Target, DNA-3-methyladenine glycosylase II from Pseudomonadota: MLGLLQPVEEFESMYQADPVIGELVTRQAGLRIYQSATPFEALSWAIIGQQISLNVAISIRRRFIQAIGVKHSSGLLCHPTHEQIIQCSEHDLRQCGFSVSKANALLNVSQLIDSGELKLAITEGEIKRLTDNLLAIKGIGMWTINYALLRGFNYLNGSLHGDVAVRRNLQYLLKQGDKVNAEQTEAWLSGFSPWKALVAAHLWRQQSSSGY
Starting binder, a 71-residue minibinder: GYILYGMKASYNDELDYYEVYQFYSPDGSEDDEDSFFIAINIYNDPDYQDDYDFYDPEELALARAFVEANR

Here is the predicted structure of the unmutated complex.
Amino acid sequence: MLGLLQPVEEFESMYQADPVIGELVTRQAGLRIYQSATPFEALSWAIIGQQISLNVAISIRRRFIQAIGVKHSSGLLCHPTHEQIIQCSEHDLRQCGFSVSKANALLNVSQLIDSGELKLAITEGEIKRLTDNLLAIKGIGMWTINYALLRGFNYLNGSLHGDVAVRRNLQYLLKQGDKVNAEQTEAWLSGFSPWKALVAAHLWRQQSSSGY
Amino acid sequence: GYILYGMKASYNDELDYYEVYQFYSPDGSEDDEDSFFIAINIYNDPDYQDDYDFYDPEELALARAFVEANR
Repeated sequence: MLGLLQPVEEFESMYQADPVIGELVTRQAGLRIYQSATPFEALSWAIIGQQISLNVAISIRRRFIQAIGVKHSSGLLCHPTHEQIIQCSEHDLRQCGFSVSKANALLNVSQLIDSGELKLAITEGEIKRLTDNLLAIKGIGMWTINYALLRGFNYLNGSLHGDVAVRRNLQYLLKQGDKVNAEQTEAWLSGFSPWKALVAAHLWRQQSSSGY
Repeated sequence: GYILYGMKASYNDELDYYEVYQFYSPDGSEDDEDSFFIAINIYNDPDYQDDYDFYDPEELALARAFVEANR
């Protein structure tokens, strides 16, 4: 959950003297990516967060947990399991604030996990297979997948070039008057393999007071 | 089943988008206990909008029309 298995010291050593990101990396030394409790929670969070603010996403997640969540023996509510979600209707999720497409994407993911057609686990070399399987689901694209890989799988090399905050903060870092589009952002991030998502996280924090 | 009974938007100048809320209930009344809302970010730069693969076309069209009517 704190990302203690992330090899961030190697990344920092490699890039602390970089003429473009070295100051940012040094100023933000020790940045690790907070992990969701499970890969399913990370993917659910990525779906919820599509094209809305963090504050709205937190509100939806709270209502989702309160309406559908699993009560722990301590009395605390836990994140819904895929087994509970497949018992829900689109209507139930929409009342939590899910758009139609988000509700259907979450229902579809949950059904595929329940049937065994989708496994949210990776071993060495299986990132591409998981990515291809998730891309086949309507309402899930590369941003959602790479965000979930970062937040639920400790995967630091997904390219988050489509993220609006990444692109805006890259523009600021480069001191560029013109906007940086997704293709330019992808090209720039490609130079930081195998750390592309960690670099994106540093960009998120550059202009954020909190939340990333 | 739901009836859209209201909309509002707020502008975020950091990322240059409108956060558009759409309010629904079964009977079209905000007093309905089953009233709920969704939100959709509408970016002024259409390139940002094209990077996400997920919105219901009708929900998105309503949000875009609301932003244009209230610019």

The target is a DNA repair enzyme that removes alkylated bases, and the sequence shown may be one domain of it. Nothing here was measured in a laboratory: the structures and the binding outcomes alike are computational predictions.

The site combined target loops around Gln50 to Ser53, Gly97 to Ser99 and Gly139 to Gly141 with helix residues that include Arg63, Arg94, Val164, Arg167 and Arg168. It was rich in positive charge, and the starting binder was rich in Asp and Glu. In its modelled complex, binder Glu59 formed a salt bridge with target Arg94, while binder Asp47 and Asp51 did so with target Arg167. Strand 3 of the binder, from Phe36 to Tyr43, ran across the middle of the site, and a loop from Tyr52 to Asp56 lay against target Gln50, Gln51 and Ser101. Each variant below was built on the incumbent, the best design up to that point.

The first variant carried F36E, on strand 3 of the binder. It was predicted to weaken binding, and the starting design stayed the incumbent. Phe36 had lain against target Arg94 and Gln95. The model gave no reliable placement for Glu36, so its new contacts are unknown. Glu could in principle attract Arg94, but it has no aromatic surface to replace that of Phe, and this loss probably mattered more.

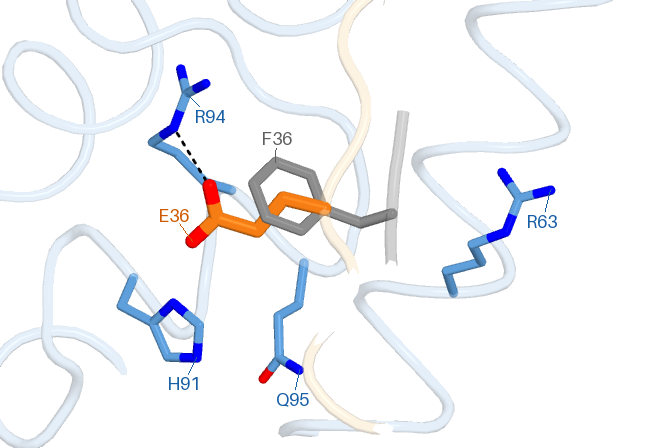
Close-up of F36E, with the old side chain in gray, the new one in orange and target residues Arg63, His91, Arg94 and Gln95 in blue. Here and below, any dashes link polar atoms that lie close in one sampled model; only those that persist from model to model count as bonds in the text.

The next variant made the I38W swap, two residues further along strand 3. Predicted affinity was essentially unchanged, so the incumbent was kept. Ile38 had rested on target Gly97 and Ser99, and Trp38 covered the same two residues. Elsewhere, the backbone hydrogen bond from binder Asp34 to target Gln95 disappeared. The larger aromatic side chain seemed to be tolerated here, with no predicted benefit from its extra size.

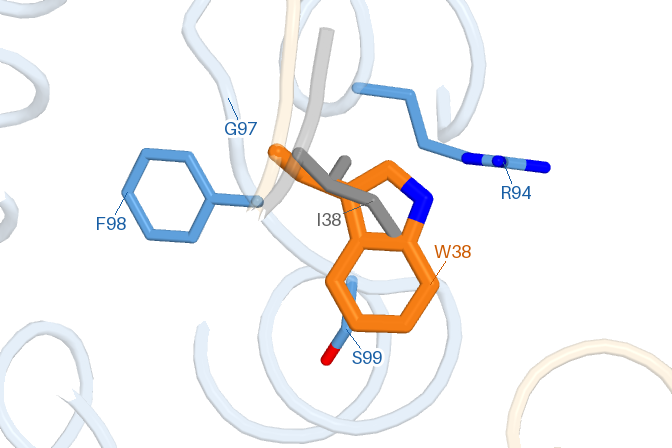
Close-up of I38W beside target residues Arg94, Gly97, Phe98 and Ser99.

Three swaps came together in the following variant: D16R on strand 2, with D51S and D56F in loops. It was expected to be a far weaker binder, and the incumbent stayed. Asp16 had made only slight contact with target Arg168, Asp51 had formed a salt bridge with target Arg167, and the backbone of Asp56 had hydrogen-bonded to target Ser101. The new interface could not be modelled reliably. Removing two acids and adding an Arg beside a positively charged surface is a plausible cause, but the swaps were not separated.

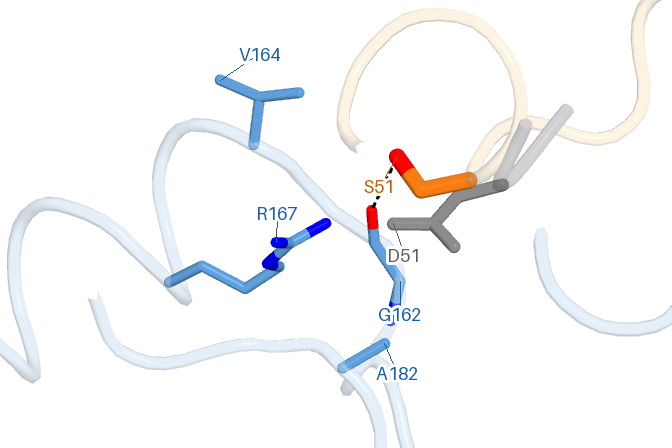
Close-up of D51S, with target residues Gly162, Val164, Arg167 and Ala182.

F36E returned in the next variant, joined by I38H on the same strand and D53A in a loop. Predicted affinity fell sharply, and the incumbent was retained. Phe36 had covered target Arg94 and Gln95, and Ile38 had covered Gly97 and Ser99, while Asp53 had no steady partner. No dependable pose was available for the new side chains. Two neighboring nonpolar contacts had been replaced by polar groups, which may explain the drop, though the share of each swap is unknown.

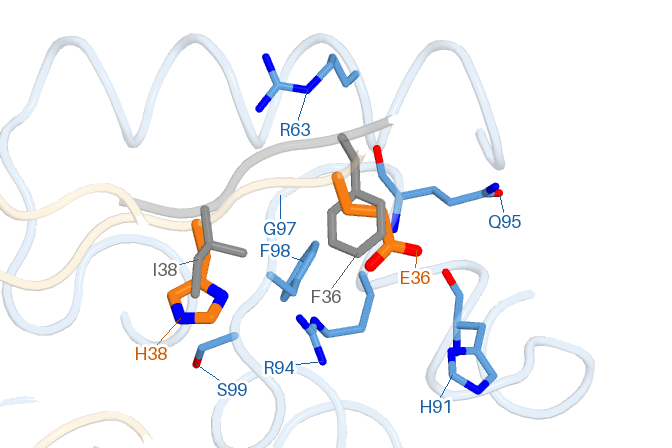
Close-up of F36E and I38H near target residues Arg63, His91, Arg94, Gln95, Gly97, Phe98 and Ser99.

D34H then changed a loop residue just ahead of strand 3. The variant was predicted to bind about as well as the incumbent, which therefore stayed in place. Asp34 had touched target Gln95 and hydrogen-bonded to it through its backbone. His34 kept the touch but lost that bond. Binder Tyr2 now reached Gln95 with a hydrogen bond of its own, and the backbone of Asp47 gained one to target Arg167. These gains may have offset the loss.

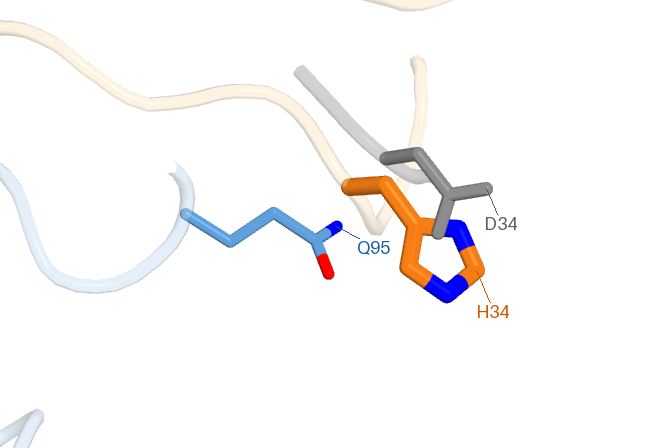
Close-up of D34H next to target residue Gln95.

The next variant combined Y2E in the first loop with I38F and N41D on strand 3. It was expected to be a weaker binder, and the incumbent was unchanged. Tyr2 had hydrogen-bonded to target His91 and lain against it; Glu2 held no lasting contact. Phe38 kept target Ser99 but not Gly97. Asp41 preserved the contacts of Asn41 with target Gln51 and Ile52, and its side chain added a hydrogen bond to the backbone of Ser53. Phe36 also moved off Arg94 and Gln95. The lost aromatic contacts may have outweighed the new polar ones, but no single swap can be blamed.

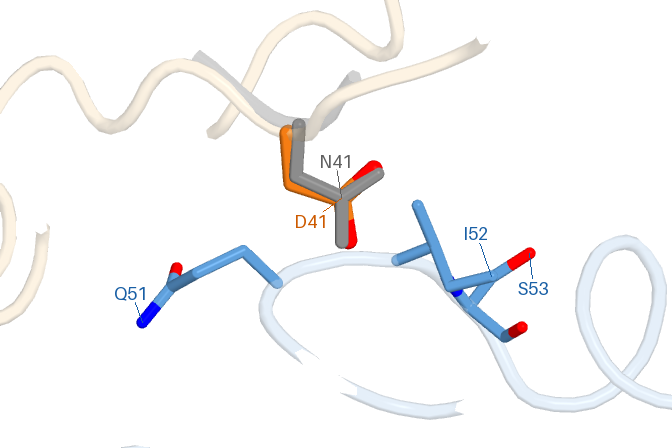
Close-up of N41D, with target residues Gln51, Ile52 and Ser53.

F54T altered the binder loop that leads into helix 1. Predicted affinity stayed about level, and the incumbent was kept. Phe54 had leaned on target Gln50, and its backbone had hydrogen-bonded to target Ser101. Thr54 made only a faint contact with Ser101. Since so much contact could go at no predicted cost, the large aromatic side chain was probably contributing little.

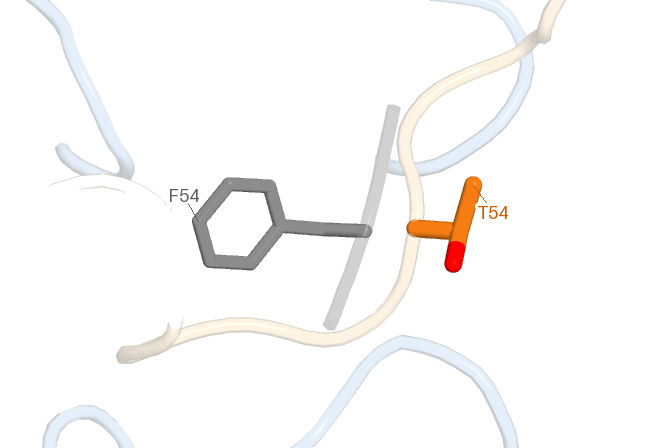
Close-up of F54T, with the old binder laid onto the new pose and no target residue near enough to be drawn.

L15E was tried next, in the loop before strand 2. This variant was predicted to weaken binding, leaving the incumbent as it was. Leu15 had covered target Ala165 and Arg168. Glu15 remained against Arg168 but lost Ala165. Its negative charge might have been expected to suit the Arg, so the likelier problem is that a charged group replaced a nonpolar one beside Ala165.

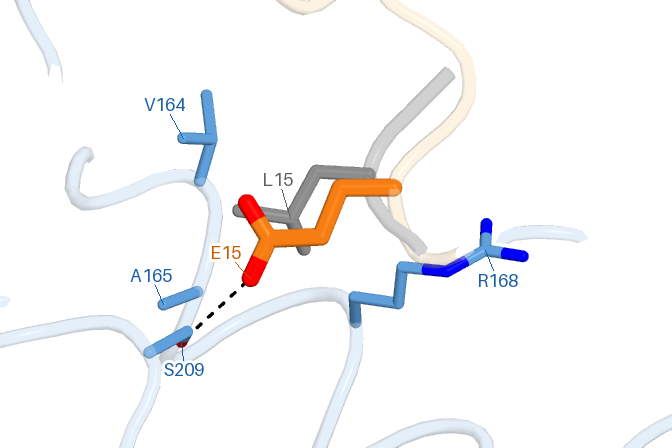
Close-up of L15E beside target residues Val164, Ala165, Arg168 and Ser209.

Another variant joined E19D on strand 2, I38F on strand 3 and D47S in a loop. It was expected to be a much weaker binder and did not replace the incumbent. The side chain of Glu19 had hydrogen-bonded to target Ser53, Ile38 had touched Gly97 and Ser99, and Asp47 had formed a salt bridge with Arg167. The model could not settle the new contacts. D47S removed a charge that had faced an Arg, a reasonable partial explanation, but the three effects cannot be separated.

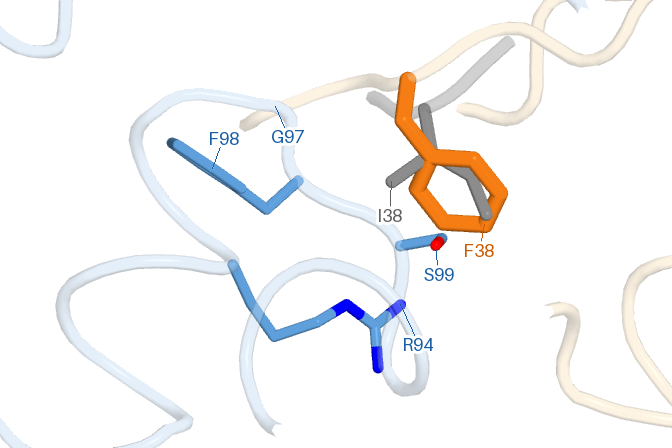
Close-up of I38F near target residues Arg94, Gly97, Phe98 and Ser99.

F37Y added a single hydroxyl group on strand 3. The variant was predicted to strengthen binding and became the incumbent. Phe37 had only grazed target Ser59, Arg63 and Gly97. Tyr37 hydrogen-bonded to Ser59 and Arg63 and also lay against Arg63. The hydroxyl probably gave an aromatic side chain already near these polar residues a way to engage them.

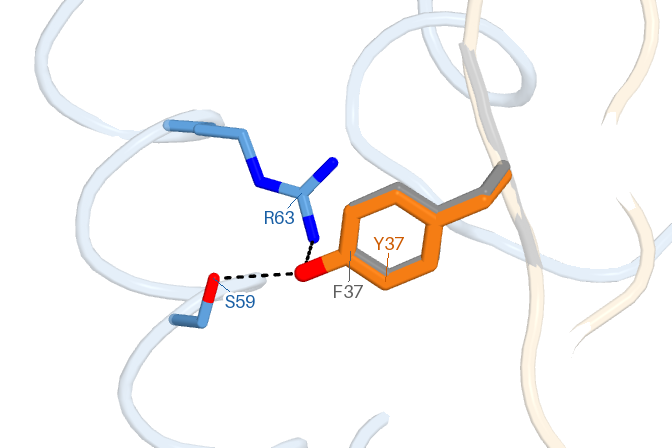
Close-up of F37Y, with target residues Ser59 and Arg63.

With Tyr37 in place, the next variant brought F54A and Y55F in the loop before helix 1, plus L62A on that helix. Predicted affinity rose by a large margin, and this variant became the incumbent. Phe54 had made only light contact in the preceding model; Ala54 sat against target Gln50, and its backbone hydrogen-bonded to Ser99. Tyr55 had touched Gln51, whereas Phe55 covered Gln51, Ser99 and Lys102. Residue 62 touched nothing steadily before or after. Binder Asp45 exchanged target Lys179 for Arg167, and the side chain of Asp51 hydrogen-bonded to the backbone of Trp143. The smaller residue 54 may have let the loop settle closer, but the three swaps were not tested apart.

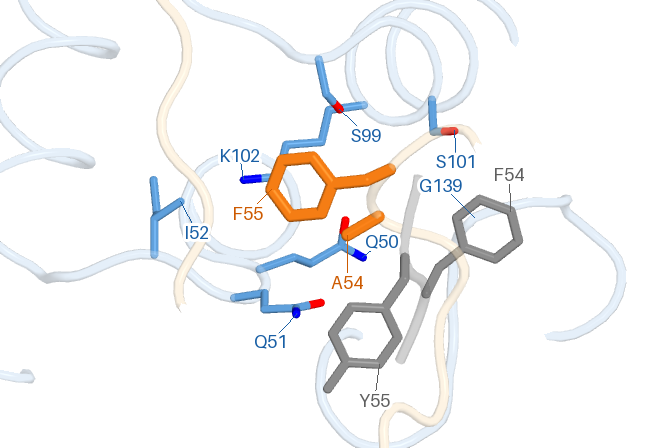
Close-up of F54A and Y55F among target residues Gln50, Gln51, Ile52, Ser99, Ser101, Lys102 and Gly139.

Y17Q and E19Y on strand 2 were then paired with Y48I in a loop. The variant was expected to be a far weaker binder, so the incumbent stayed. Tyr17 had brushed target Ser53, and Gln17 brushed Val164 instead. Glu19 had hydrogen-bonded to Ser53, a bond that Tyr19 replaced with simple packing. Ile48 still covered Val164, as Tyr48 had. The hydrogen bonds from Tyr37 to Arg63 and from Asp51 to Trp143 were also lost. Fewer polar contacts fit the fall, but do not show which swap caused it.

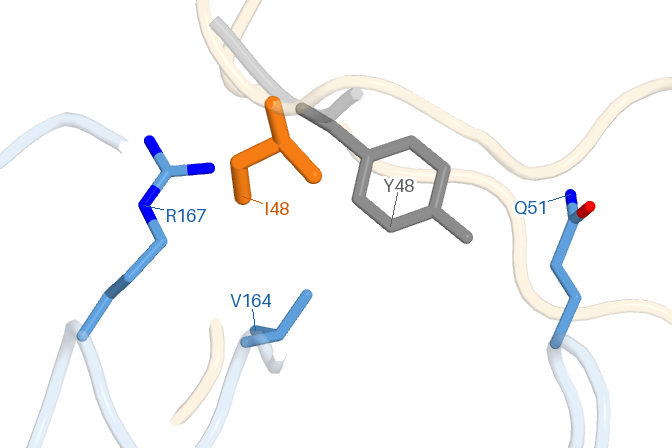
Close-up of Y48I with target residues Gln51, Val164 and Arg167.

The next variant took two loop positions back to their original residues with A54F and F55Y, and added E30D in a loop away from the target. It was predicted to weaken binding greatly, and the incumbent remained. Phe54 touched Gln50 and Gly139, but the backbone bond that Ala54 had made to Ser99 was gone. Tyr55 kept the contacts of Phe55 and gained hydrogen bonds to Lys102 and the backbone of Gln50. Asp51 lost its bond to Trp143. The extra bonds at Tyr55 evidently did not make up for the other changes, and the contacts alone do not account for so large a fall.

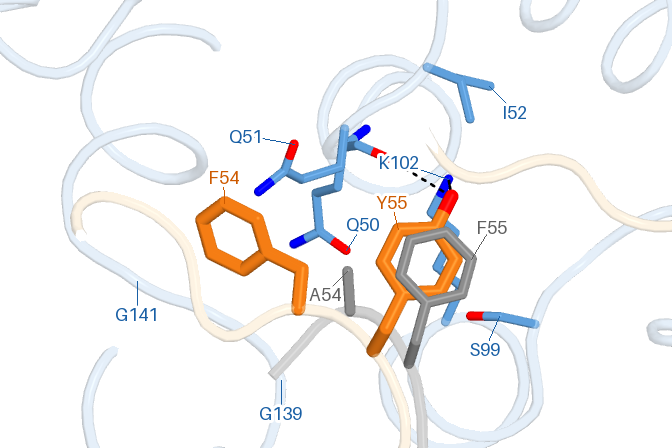
Close-up of F55Y and A54F near target residues Gln50, Gln51, Ile52, Ser99, Lys102, Gly139 and Gly141.

L15I, D34E and Y43S were introduced together, the first two in loops and the third on strand 3. Predicted affinity dropped heavily, and the incumbent held. Leu15 had covered target Val164, Ala165 and Arg168, Tyr43 had also lain on Val164, and Asp34 had just reached Gln95. The new contacts could not be modelled with any certainty. Y43S removed a large aromatic group from beside Val164, a likely contributor, though its effect was not isolated.

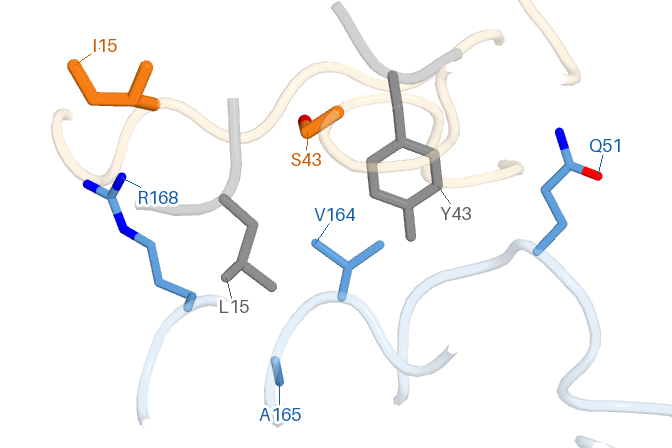
Close-up of L15I and Y43S, with the variant laid onto the earlier design's pose and target residues Gln51, Val164, Ala165 and Arg168 shown.

Y37F and I38F on strand 3 were combined with F55Y in the loop. This variant was expected to bind far less strongly, and the incumbent was not displaced. Phe37 still lay against Arg63 but lost the hydrogen bonds that Tyr37 had made to Ser59 and Arg63. Phe38 kept Gly97 and Ser99 and added Arg94. Tyr55 again gained hydrogen bonds to Lys102 and the backbone of Gln50, while Asp51 lost its bond to Trp143. Losing the Tyr37 hydroxyl probably contributed, but the swaps were made together.

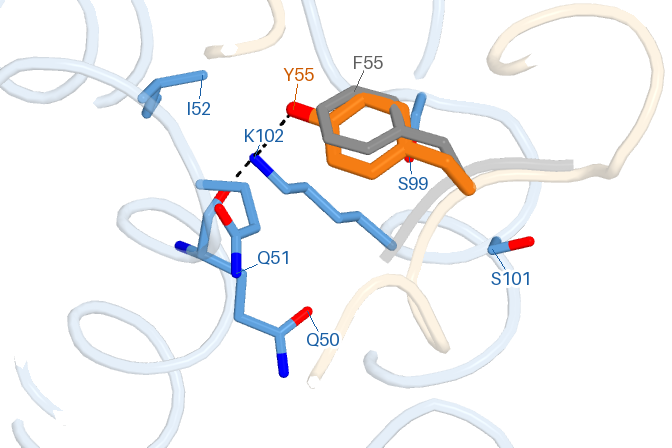
Close-up of F55Y beside target residues Gln50, Gln51, Ile52, Ser99, Ser101 and Lys102.

The following variant carried E19K on strand 2, Y37H on strand 3 and E59L on helix 1. It was predicted to weaken binding severely, and the incumbent stayed. Glu19 had hydrogen-bonded to Ser53, Tyr37 to Ser59 and Arg63, and Glu59 had formed a salt bridge with Arg94 as well as a hydrogen bond to the backbone of Val100. No trustworthy pose showed what replaced them. Two acids had been removed and a Lys added at a positively charged site, so charge is a likely part of the cause.

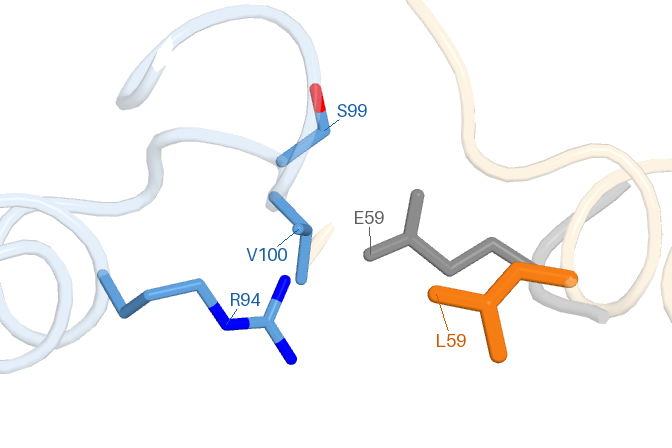
Close-up of E59L, with the variant laid onto the earlier design's pose and target residues Arg94, Ser99 and Val100 shown.

F36V on strand 3, D51T in a loop and L60F on helix 1 formed the next set. Predicted affinity fell by a wide margin, and the incumbent was kept. Val36 still touched Gln95 but no longer Arg94. Asp51 had hydrogen-bonded to the backbone of target Met142 and Trp143; Thr51 held nothing steadily. Residue 60 made little contact either way. The salt bridge between Glu59 and Arg94 was lost too. The smaller, non-aromatic Val may have covered Arg94 poorly, though D51T could have mattered as much.

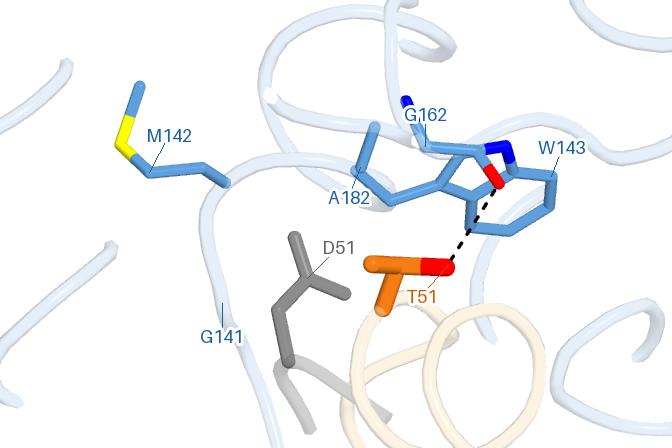
Close-up of D51T with target residues Gly141, Met142, Trp143, Gly162 and Ala182.

I40K placed a charged side chain on strand 3. The variant was expected to be a weaker binder, and the incumbent remained. Ile40 and Lys40 both made only marginal contact with target Gln51 and Ile52. The visible changes lay elsewhere: Asp45 switched from Arg167 to Lys179, and Ala54 lost its contact with Gln50. Adding positive charge to an already positive site may have been unfavorable, but the contacts at residue 40 do not explain the result.

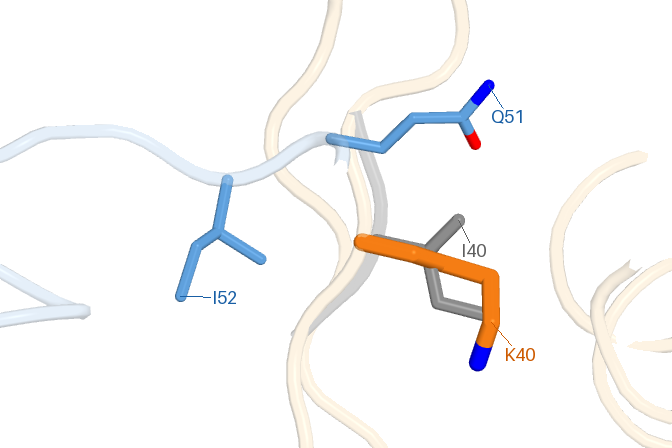
Close-up of I40K, with target residues Gln51 and Ile52.

The best design overall was therefore the one carrying F37Y, F54A, Y55F and L62A, which was predicted to bind far more strongly than the starting design.

Final binder: GYILYGMKASYNDELDYYEVYQFYSPDGSEDDEDSFYIAINIYNDPDYQDDYDAFDPEELAAARAFVEANR

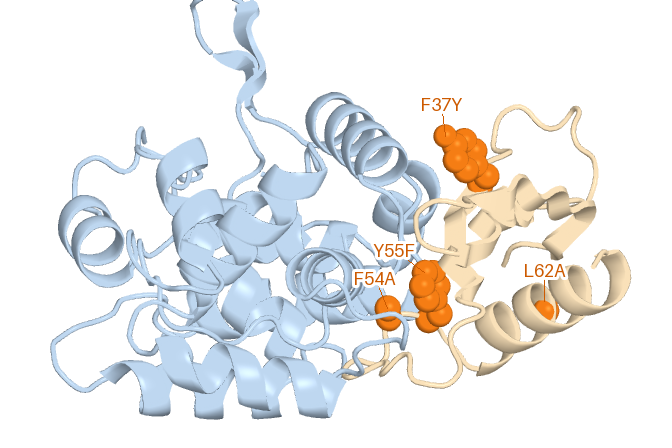
The whole final complex, with the target in pale blue, the binder in pale orange and the side chains that differ from the start as orange spheres.

The predictions favor a binder that meets this target with aromatic and nonpolar side chains on strand 3 and acids around them. Position 36 should stay a large aromatic over Arg94 and Gln95: Glu alone was predicted to weaken binding, and Val did no better within a set. Tyr suits position 37, where its hydroxyl can reach Ser59 and Arg63. Position 38 accepts Ile or Trp against Gly97 and Ser99, while Phe and His appeared only in losing sets. Position 15 favors Leu beside Ala165, and position 40 should not carry a Lys.

In the loop before helix 1, position 54 does not need a bulky side chain. Ala54 with Phe55 belonged to the best set, and returning to Tyr55 featured in two large predicted losses despite added hydrogen bonds, although neither residue was tested alone in that background. Keeping acids at 19, 47, 51 and 59 is sensible, since they meet Ser53, arginines or exposed backbone, but every swap there came in a group, so that advice is less certain. What to avoid, on these predictions, is added positive charge, polar replacements for the nonpolar contacts at 15 and 36, and the assumption that one more hydrogen bond must help.